The target is a DUF2442 domain-containing protein. Its binding site combines exposed hydrophobic side chains with several acidic ones, spread across helices, strands and loops.

Target sequence: MDMPRINAVTPKAGTLLDIEWQNGTRSSVNLIGWIATGGDLLAPLKSEEVWKTATVEDFGATVEWAGDDLAIDAYHLSQIAEDQRNYTGEDLAKWQEELGLSNNEAADLVGVSLRTWKNYKAGQEISEAIKIILCASRRDPLIMHAHYRPRTTGRPRTAA

Starting binder, a helical minibinder of 64 residues: SREELERKIREAVDSDPEAREIYESIGDIEALTDEQLFALMTNDEATMRQRKIARKIVMIYLFG

The predicted pose of the binder on its target:
């Protein structure tokens, strides 16, 4: 079981948290979505005074704040970190290969032109919307079931 | 040792009736698979407090 464990955390401005993992890697996460969806139970974390109390507990399995049951597990944190990290052109190429998509099909799935897709794989920064599509498609097969449009070979359209 | 691990777990739970109840509900922790231990720590249907208690117990067992 690949249970992630945390070595250190550093609370930053707002709901930002820097994480040093025990394997030596580092992450920076924004927990605003987790806190907001937690409603009244997590509302104390909006206070800078409470936020700054972040500590690592349970042998690296927990981040805990001062208060009543204000905690998030390392696995949940690792999932948020993976979804929020910067994605490189190599990440996009790997994603495309894992899903078996041609360049045209990948461009169609994320809603961009073929040229734009190739620019992303070459290193151009992608939008948050595209990153959400990449992350969701790896976890939920319904994304491919509902949105994948297989392409047959065809000529590019000439300019009108 | 197993005797030392059980002592550490009991020290963590004996002062808290809810923690003791959760420990008892786990039953024989040594009989649980890694997947079952992981599920205890990440159970989305449990309250945050219940998950935190379960996580503490499991982590003491694994690393304590």
């Amino acid at each position: 079981m690949d249970m992630p464990r945390i070595n250190a955390v550093t609370p930053k401005a707002g709901t930002l948290l820097d994480i040093e993992w025990q394997n030596g890697t580092r992450s920076s996460v924004n927990l605003i979505g987790w806190i907001a969806t937690g409603g009244d139970l997590l509302a104390p974390l909006k206070s800078e005074e409470v936020w700054k109390t972040a500590t690592v507990e349970d042998f690296g399995a927990t981040v805990e704040w001062a208060g009543d049951d204000l905690a998030i597990d390392a696995y949940h944190l690792s999932q948020i970190a993976e979804d929020q990290r910067n994605y490189t052109g190599e990440d996009l190429a790997k994603w495309q290969e894992e899903l078996g998509l041609s360049n045209n099909e990948a461009a169609d799935l994320v809603g961009v032109s073929l040229r734009t897709w190739k620019n992303y794989k070459a290193g151009q920064e992608i939008s948050e919307a595209i990153k959400i599509i990449l992350c969701a498609s790896r976890r939920d097969p319904l994304i491919m079931h509902a949105h994948y449009r297989p392409r047959t070979t065809g000529r590019p359209r000439t300019a009108a | 040792s197993r005797e030392e691990l059980e002592r550490k777990i009991r020290e963590a739970v004996d002062s808290d009736p809810e923690a003791r109840e959760i420990y008892e509900s786990i039953g024989d922790i040594e009989a649980l698979t890694d997947e079952q231990l992981f599920a205890l720590m990440t159970n989305d249907e449990a309250t945050m407090r219940q998950r935190k208690i379960a996580r503490k117990i499991v982590m003491i067992y694994l690393f304590g």

The site includes the target's N-terminal Met1, Met3 and Arg5, its helical Leu42 and Tyr75, and a stretch of loops and strands from Asp58 to Asp73. The binder faces it with helices 3 and 4. All structures and binding effects described here are computed, and none has been tested by experiment.

## Variant 1

Q: What does Phe63Tyr do in binder helix 4?

A: Predicted affinity is much lower. Phe63 rests against target Arg5 and Phe59, whereas the tyrosine variant cannot be placed reliably on the target. The contacts do not explain why one added hydroxyl costs so much in this sequence.

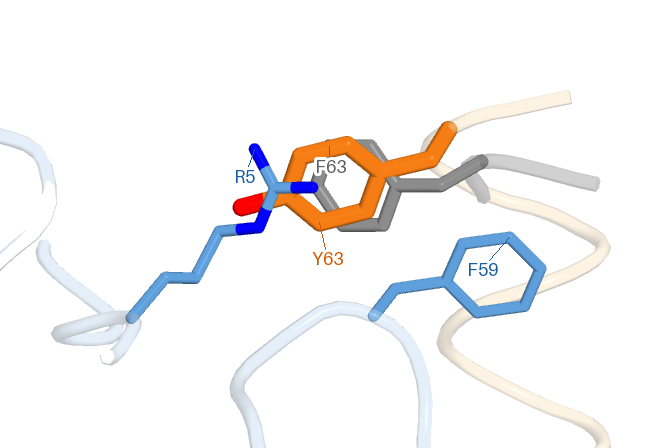
Phe63Tyr overlaid on the earlier pose, with the old side chain gray, the new one orange, and target Arg5 and Phe59 blue. The close-ups each come from a single predicted structure, whose polar contacts are dashed; the text follows the consensus of the predictions, so the two can differ.

## Variant 2

Q: What follows from Glu35Asp in helix 3?

A: Predicted affinity is essentially unchanged. Glu35 lies against target Met1, while the shorter aspartate keeps the charge but only grazes it. That contact appears to matter little, and the starting design remains the running best.

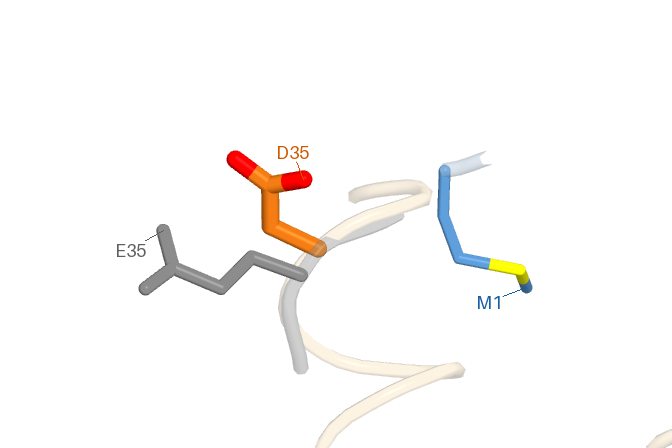
Glu35Asp beside target Met1.

## Variant 3

Q: How does Val13Thr in helix 1 fare?

A: The modelled interaction gets stronger, and this becomes the running best. Threonine swaps a methyl group for a hydroxyl, but neither residue keeps contact with the target. Any benefit is presumably indirect, perhaps through the binder's own fold.

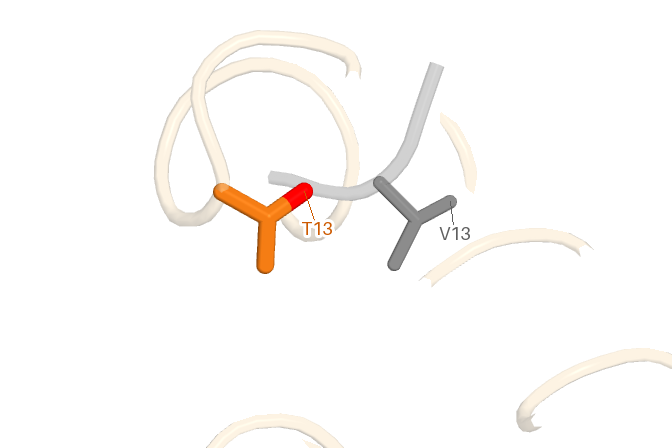
Val13Thr, with the old binder overlaid on the new pose and no target residue near enough to draw.

## Variant 4

Q: What happens with Arg49Tyr in helix 4?

A: The modelled interaction gets much weaker. Arg49 sits against target Asp69 and forms a salt bridge with it, while the variant has no dependable placement. Neutral tyrosine cannot supply that charge pairing, which probably contributes to the loss.

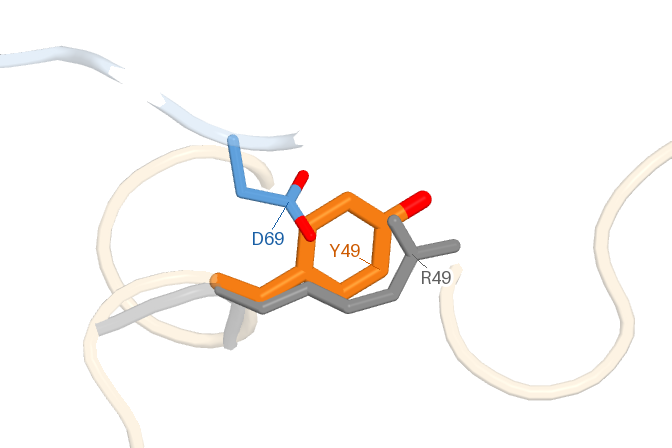
Arg49Tyr overlaid on the earlier pose, near target Asp69.

## Variant 5

Q: What is the effect of Arg55Lys + Lys56Met + Phe63Leu, all in helix 4?

A: Predicted affinity is far lower, and the binder's position becomes uncertain. In the running best, Arg55 contacts target Ala61, hydrogen-bonds to Thr62 and forms a salt bridge with Asp73. Binder Lys56 pairs with target Asp58, and Phe63 meets target Arg5 and Phe59. A guanidinium group, a positive charge and an aromatic ring disappear together, so their effects cannot be separated here.

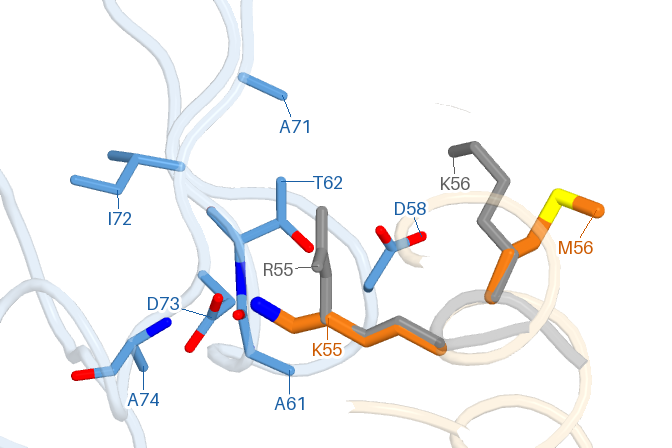
Arg55Lys + Lys56Met overlaid on the earlier pose, with target residues including Asp58, Ala61, Thr62 and Asp73.

## Variant 6

Q: How does helix 4 respond to Met59Asp?

A: The result is a much weaker modelled interaction. Met59 nestles among target Met3, Asp58, Phe59 and Ala61, but no clear binding arrangement emerges with aspartate. A short acid probably sacrifices hydrophobic contact and may also repel target Asp58.

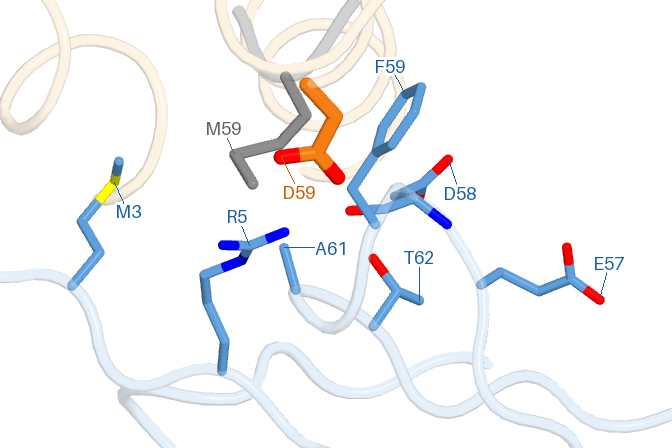
Met59Asp overlaid on the earlier pose, with target residues including Met3, Asp58, Phe59 and Ala61.

## Variant 7

Q: What does Met59Phe do at the same position?

A: Predicted affinity is again much lower. Methionine's contacts with target Met3, Asp58, Phe59 and Ala61 give way to an uncertain placement. Hydrophobicity alone seems insufficient, and a flexible, unbranched chain may fit where a rigid ring does not.

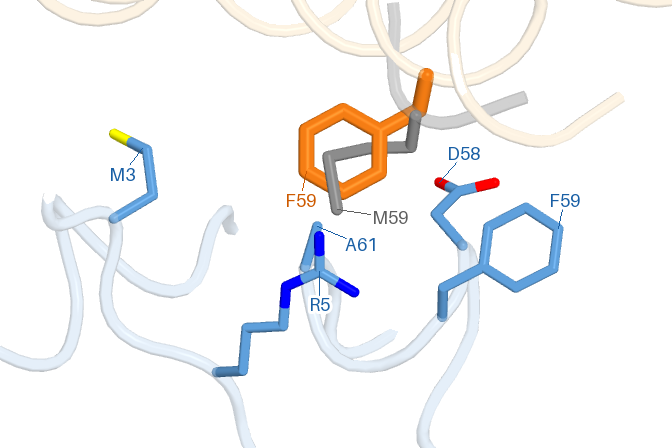
Met59Phe among target Met3, Arg5, Desired Asp58, Phe59 and Ala61.

## Variant 8

Q: What comes of Phe63Met in helix 4?

A: The modelled interaction gets far weaker. The ring that lies against target Arg5 and Phe59 is gone, and the new contacts are unresolved. Methionine may be a poor substitute for a flat aromatic face against these two planar groups.

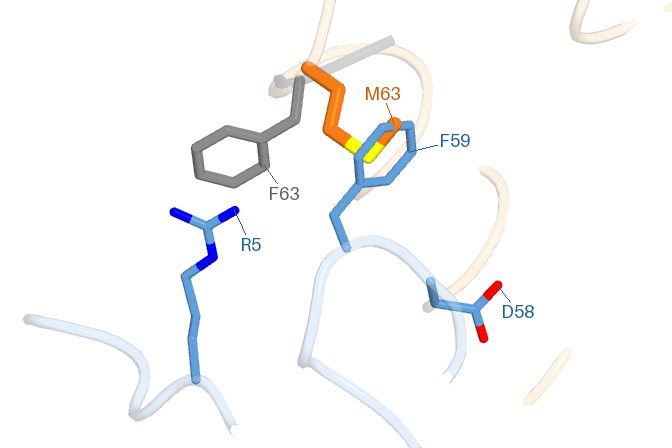
Phe63Met overlaid on the earlier pose, near target Arg5, Asp58 and Phe59.

## Variant 9

Q: How does Met48Tyr in helix 4 turn out?

A: Predicted affinity is lower, though the drop is less severe than the earlier ones. Met48 makes a hydrophobic contact with target Leu42, and the variant lacks a trustworthy placement. A bulkier ring with a polar tip may suit that spot less well.

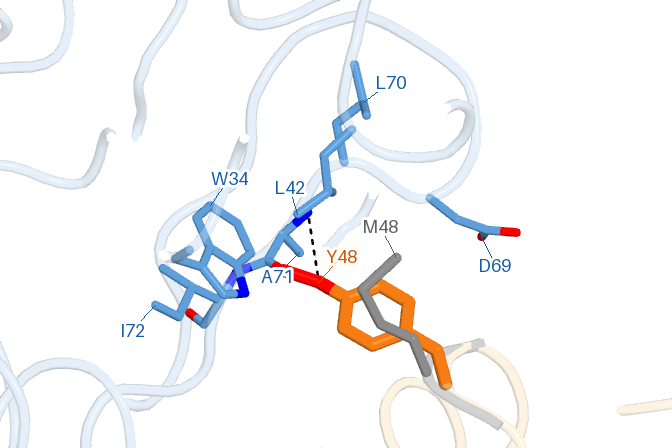
Met48Tyr with target residues including Trp34, Leu42 and Ile72.

## Variant 10

Q: What does Gly64Lys do at the binder's C-terminus?

A: It makes the modelled interaction much weaker. Gly64 only brushes target Phe59, yet with lysine the complex is poorly defined. So slight a contact does not explain the result, although glycine's small size or backbone freedom may matter.

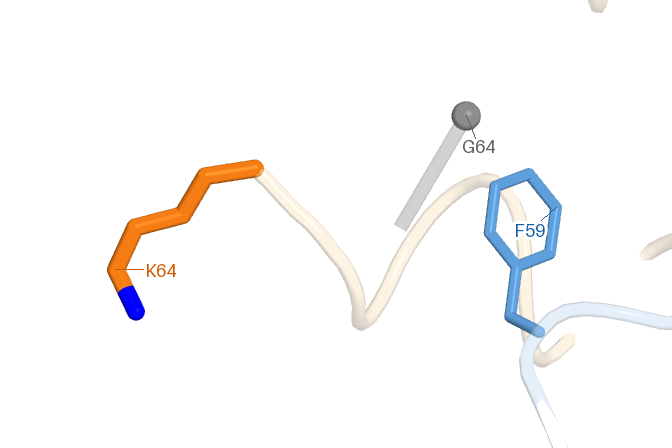
Gly64Lys overlaid on the earlier pose, beside target Phe59.

## Variant 11

Q: What happens with Arg55Lys alone?

A: Predicted affinity is far lower. Arginine's contacts with target Ala61, Thr62 and Asp73 have no reliable counterpart in the variant. Lysine keeps the charge, so arginine's reach and multiple hydrogen-bond donors probably count. This change could by itself account for the loss in variant 5, though the other two may also hurt.

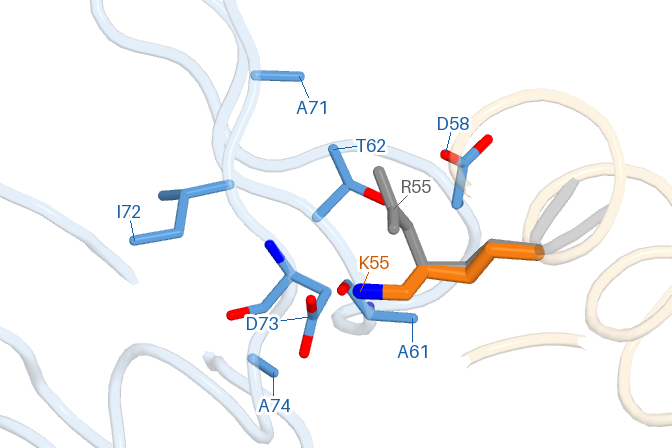
Arg55Lys overlaid on the earlier pose, with target residues including Ala61, Thr62 and Asp73.

## Variant 12

Q: How does Ile9Met + Phe38Tyr + Met41Gln fare?

A: The modelled interaction gets much weaker, with no settled binding geometry. In helix 3, Phe38 touches target Met1, Met3 and Tyr75, and Met41 also touches Met3. Ile9 in helix 1 has no lasting target contact. Adding polar groups to a hydrophobic patch is a plausible cause, but no single change is isolated.

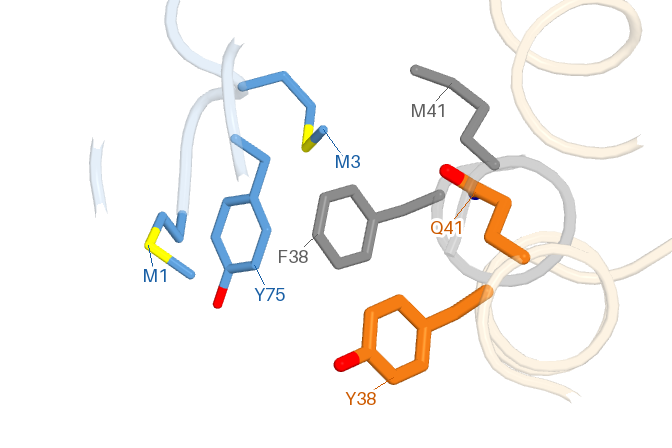
Phe38Tyr + Met41Gln near target Met1, Met3 and Tyr75.

## Variant 13

Q: What follows from Glu11Ala + Glu21Ala + Phe63Tyr?

A: Predicted affinity is much higher, and all three changes join Val13Thr in the running best. Positions 11 and 21, in helices 1 and 2, have no persistent target contact before or after. Tyr63 lies against target Arg5 and Phe59, as phenylalanine does. Elsewhere, binder Phe38 gains contact with target Asp2 and binder Thr42 regains target Tyr75, while Arg55 loses its close packing with target Thr62 but keeps the hydrogen bond.

Removing two negative charges may ease the approach to an acidic site, and alanine favors helices. Still, Phe63Tyr alone is strongly unfavorable in variant 1, so its effect seems to depend on context, and the credit goes to the combination.

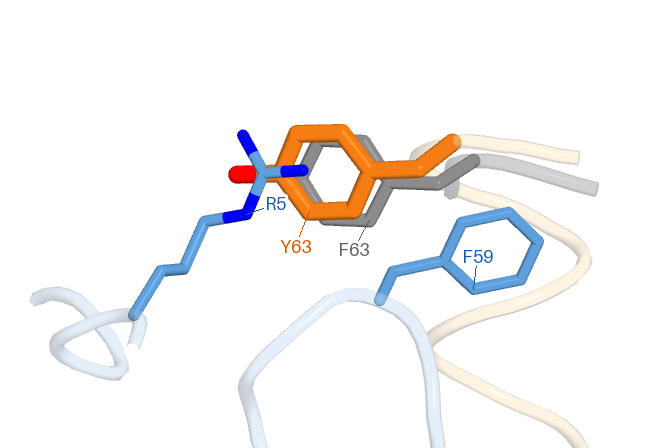
Phe63Tyr beside target Arg5 and Phe59.

## Variant 14

Q: What is the effect of Met48Trp + Arg55Tyr + Gly64Trp?

A: The modelled interaction gets far weaker, and the binder cannot be positioned with confidence. Large aromatics replace the methionine on target Leu42, the arginine bonded to target Thr62 and Asp73, and the glycine skimming target Phe59. Losing Arg55 is a likely contributor given variant 11, although crowding could add to it.

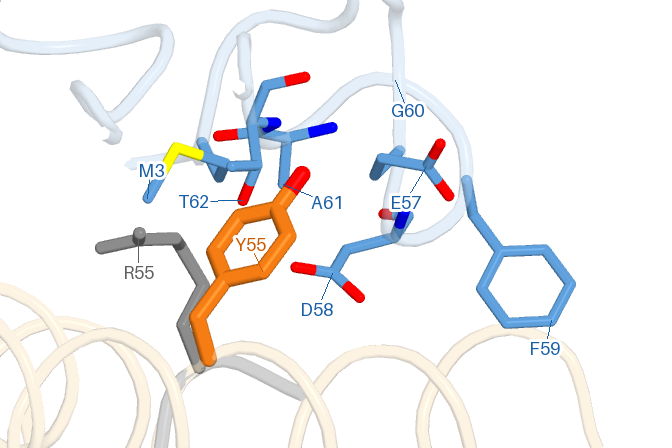
Arg55Tyr overlaid on the earlier pose, with target residues including Asp58, Phe59, Ala61 and Thr62.

## Variant 15

Q: What comes of Glu30Ala + Gln36Glu + Asp44Pro?

A: Predicted affinity is much lower, and the docking is uncertain. Binder Glu30 and Asp44 lie in loops and Gln36 in helix 3, none holding on to the target, so contacts offer no explanation. Proline might distort the loop between the two binding helices, but it is not tested alone.

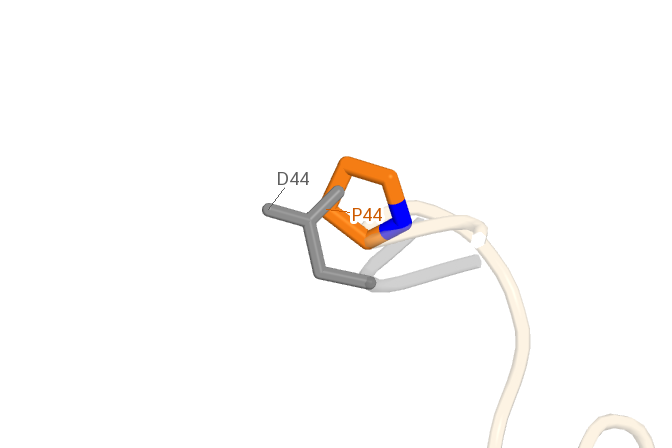
Asp44Pro overlaid on the earlier pose, with no target residue near enough to draw.

## Variant 16

Q: How does Ser15Asp, in the loop after helix 1, turn out?

A: Predicted affinity is higher, and the change is carried into the running best. Neither serine nor aspartate consistently touches the target, so the contacts leave the gain unexplained. Aspartate might stabilize the turn into helix 2.

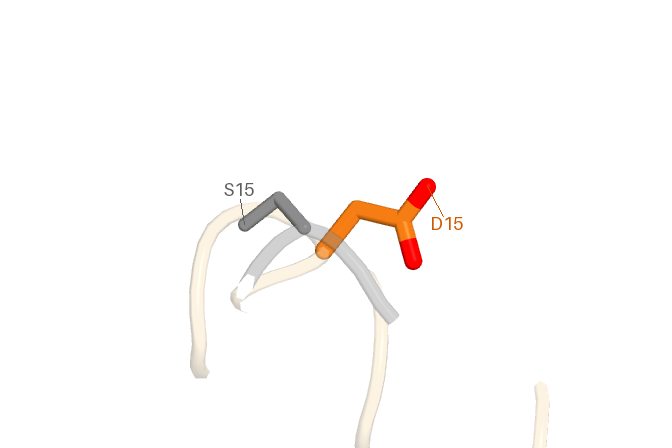
Ser15Asp, with no target residue close enough to show.

## Variant 17

Q: What happens with Met59Trp + Tyr63Phe + Gly64Phe at the binder's C-terminal end?

A: The modelled interaction gets much weaker, leaving the new contacts undefined. All three original residues meet target Phe59, Gly64 only faintly. Met59 also reaches target Asp58 and Ala61, and Tyr63 reaches target Arg5. Excess bulk at 59 and 64 would agree with variants 7 and 10, but each change's share is unknown.

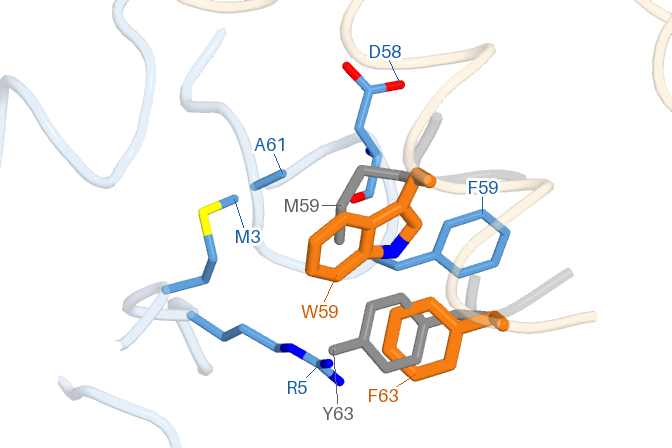
Met59Trp + Tyr63Phe among target Met3, Arg5, Asp58, Phe59 and Ala61.

## Variant 18

Q: What does Arg49His do in helix 4?

A: Predicted affinity is far lower. Histidine still touches target Asp69, but a hydrogen bond replaces the salt bridge. Also lost are the salt bridges from binder Lys52 to target Asp69 and from binder Arg55 to target Asp73, along with Phe38's contact with target Asp2. Histidine is shorter and mostly neutral, so this result, like Arg49Tyr, suggests a need for a long, positive side chain.

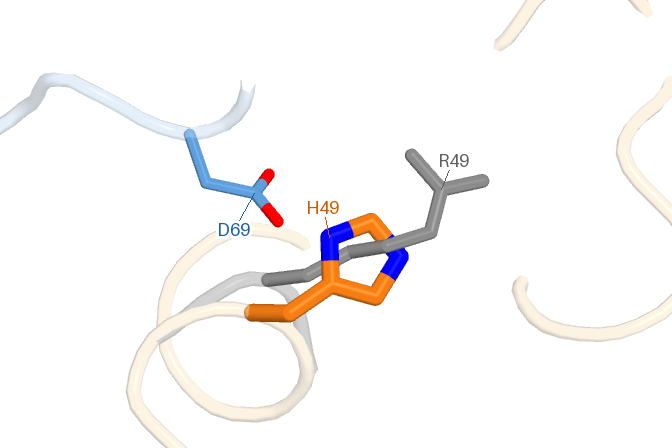
Arg49His beside target Asp69.

## The final design and what the predictions favor

The overall best is variant 16, which carries Glu11Ala + Val13Thr + Ser15Asp + Glu21Ala + Phe63Tyr. Its predicted affinity is much higher than that of the starting design, and its interface is modelled with confidence.

Final sequence: SREELERKIRAATDDDPEARAIYESIGDIEALTDEQLFALMTNDEATMRQRKIARKIVMIYLYG

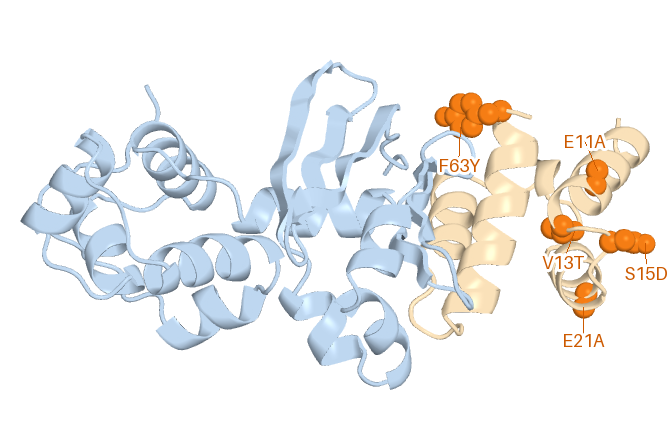
The final complex, with the target pale blue, the binder pale orange and side chains that differ from the start as orange spheres.

The predictions favor a binder whose helix 4 meets the target's acids with positive charges. Arginine is preferred at 49, facing target Asp69, and at 55, facing target Thr62 and Asp73. Binder Lys52 pairs with target Glu64 and Asp69, and Lys56 with target Asp58, though neither lysine is tested alone.

Around these charges, the models favor flexible methionines at 48, against target Leu42, and at 59, against target Phe59 and Ala61. Position 63 suits an aromatic ring against target Arg5 and Phe59, with tyrosine favored only alongside other changes. On helix 3, Phe38, Met41 and Thr42 cover the largely hydrophobic patch of target Met1, Met3 and Tyr75.

Positions away from the interface also deserve attention, since every predicted gain involves one, although changes there can also be costly. The predictions argue against replacing either key arginine, putting rings at 48 or 59, placing an acid at 59 or enlarging Gly64, and, more tentatively, against making 38 and 41 more polar.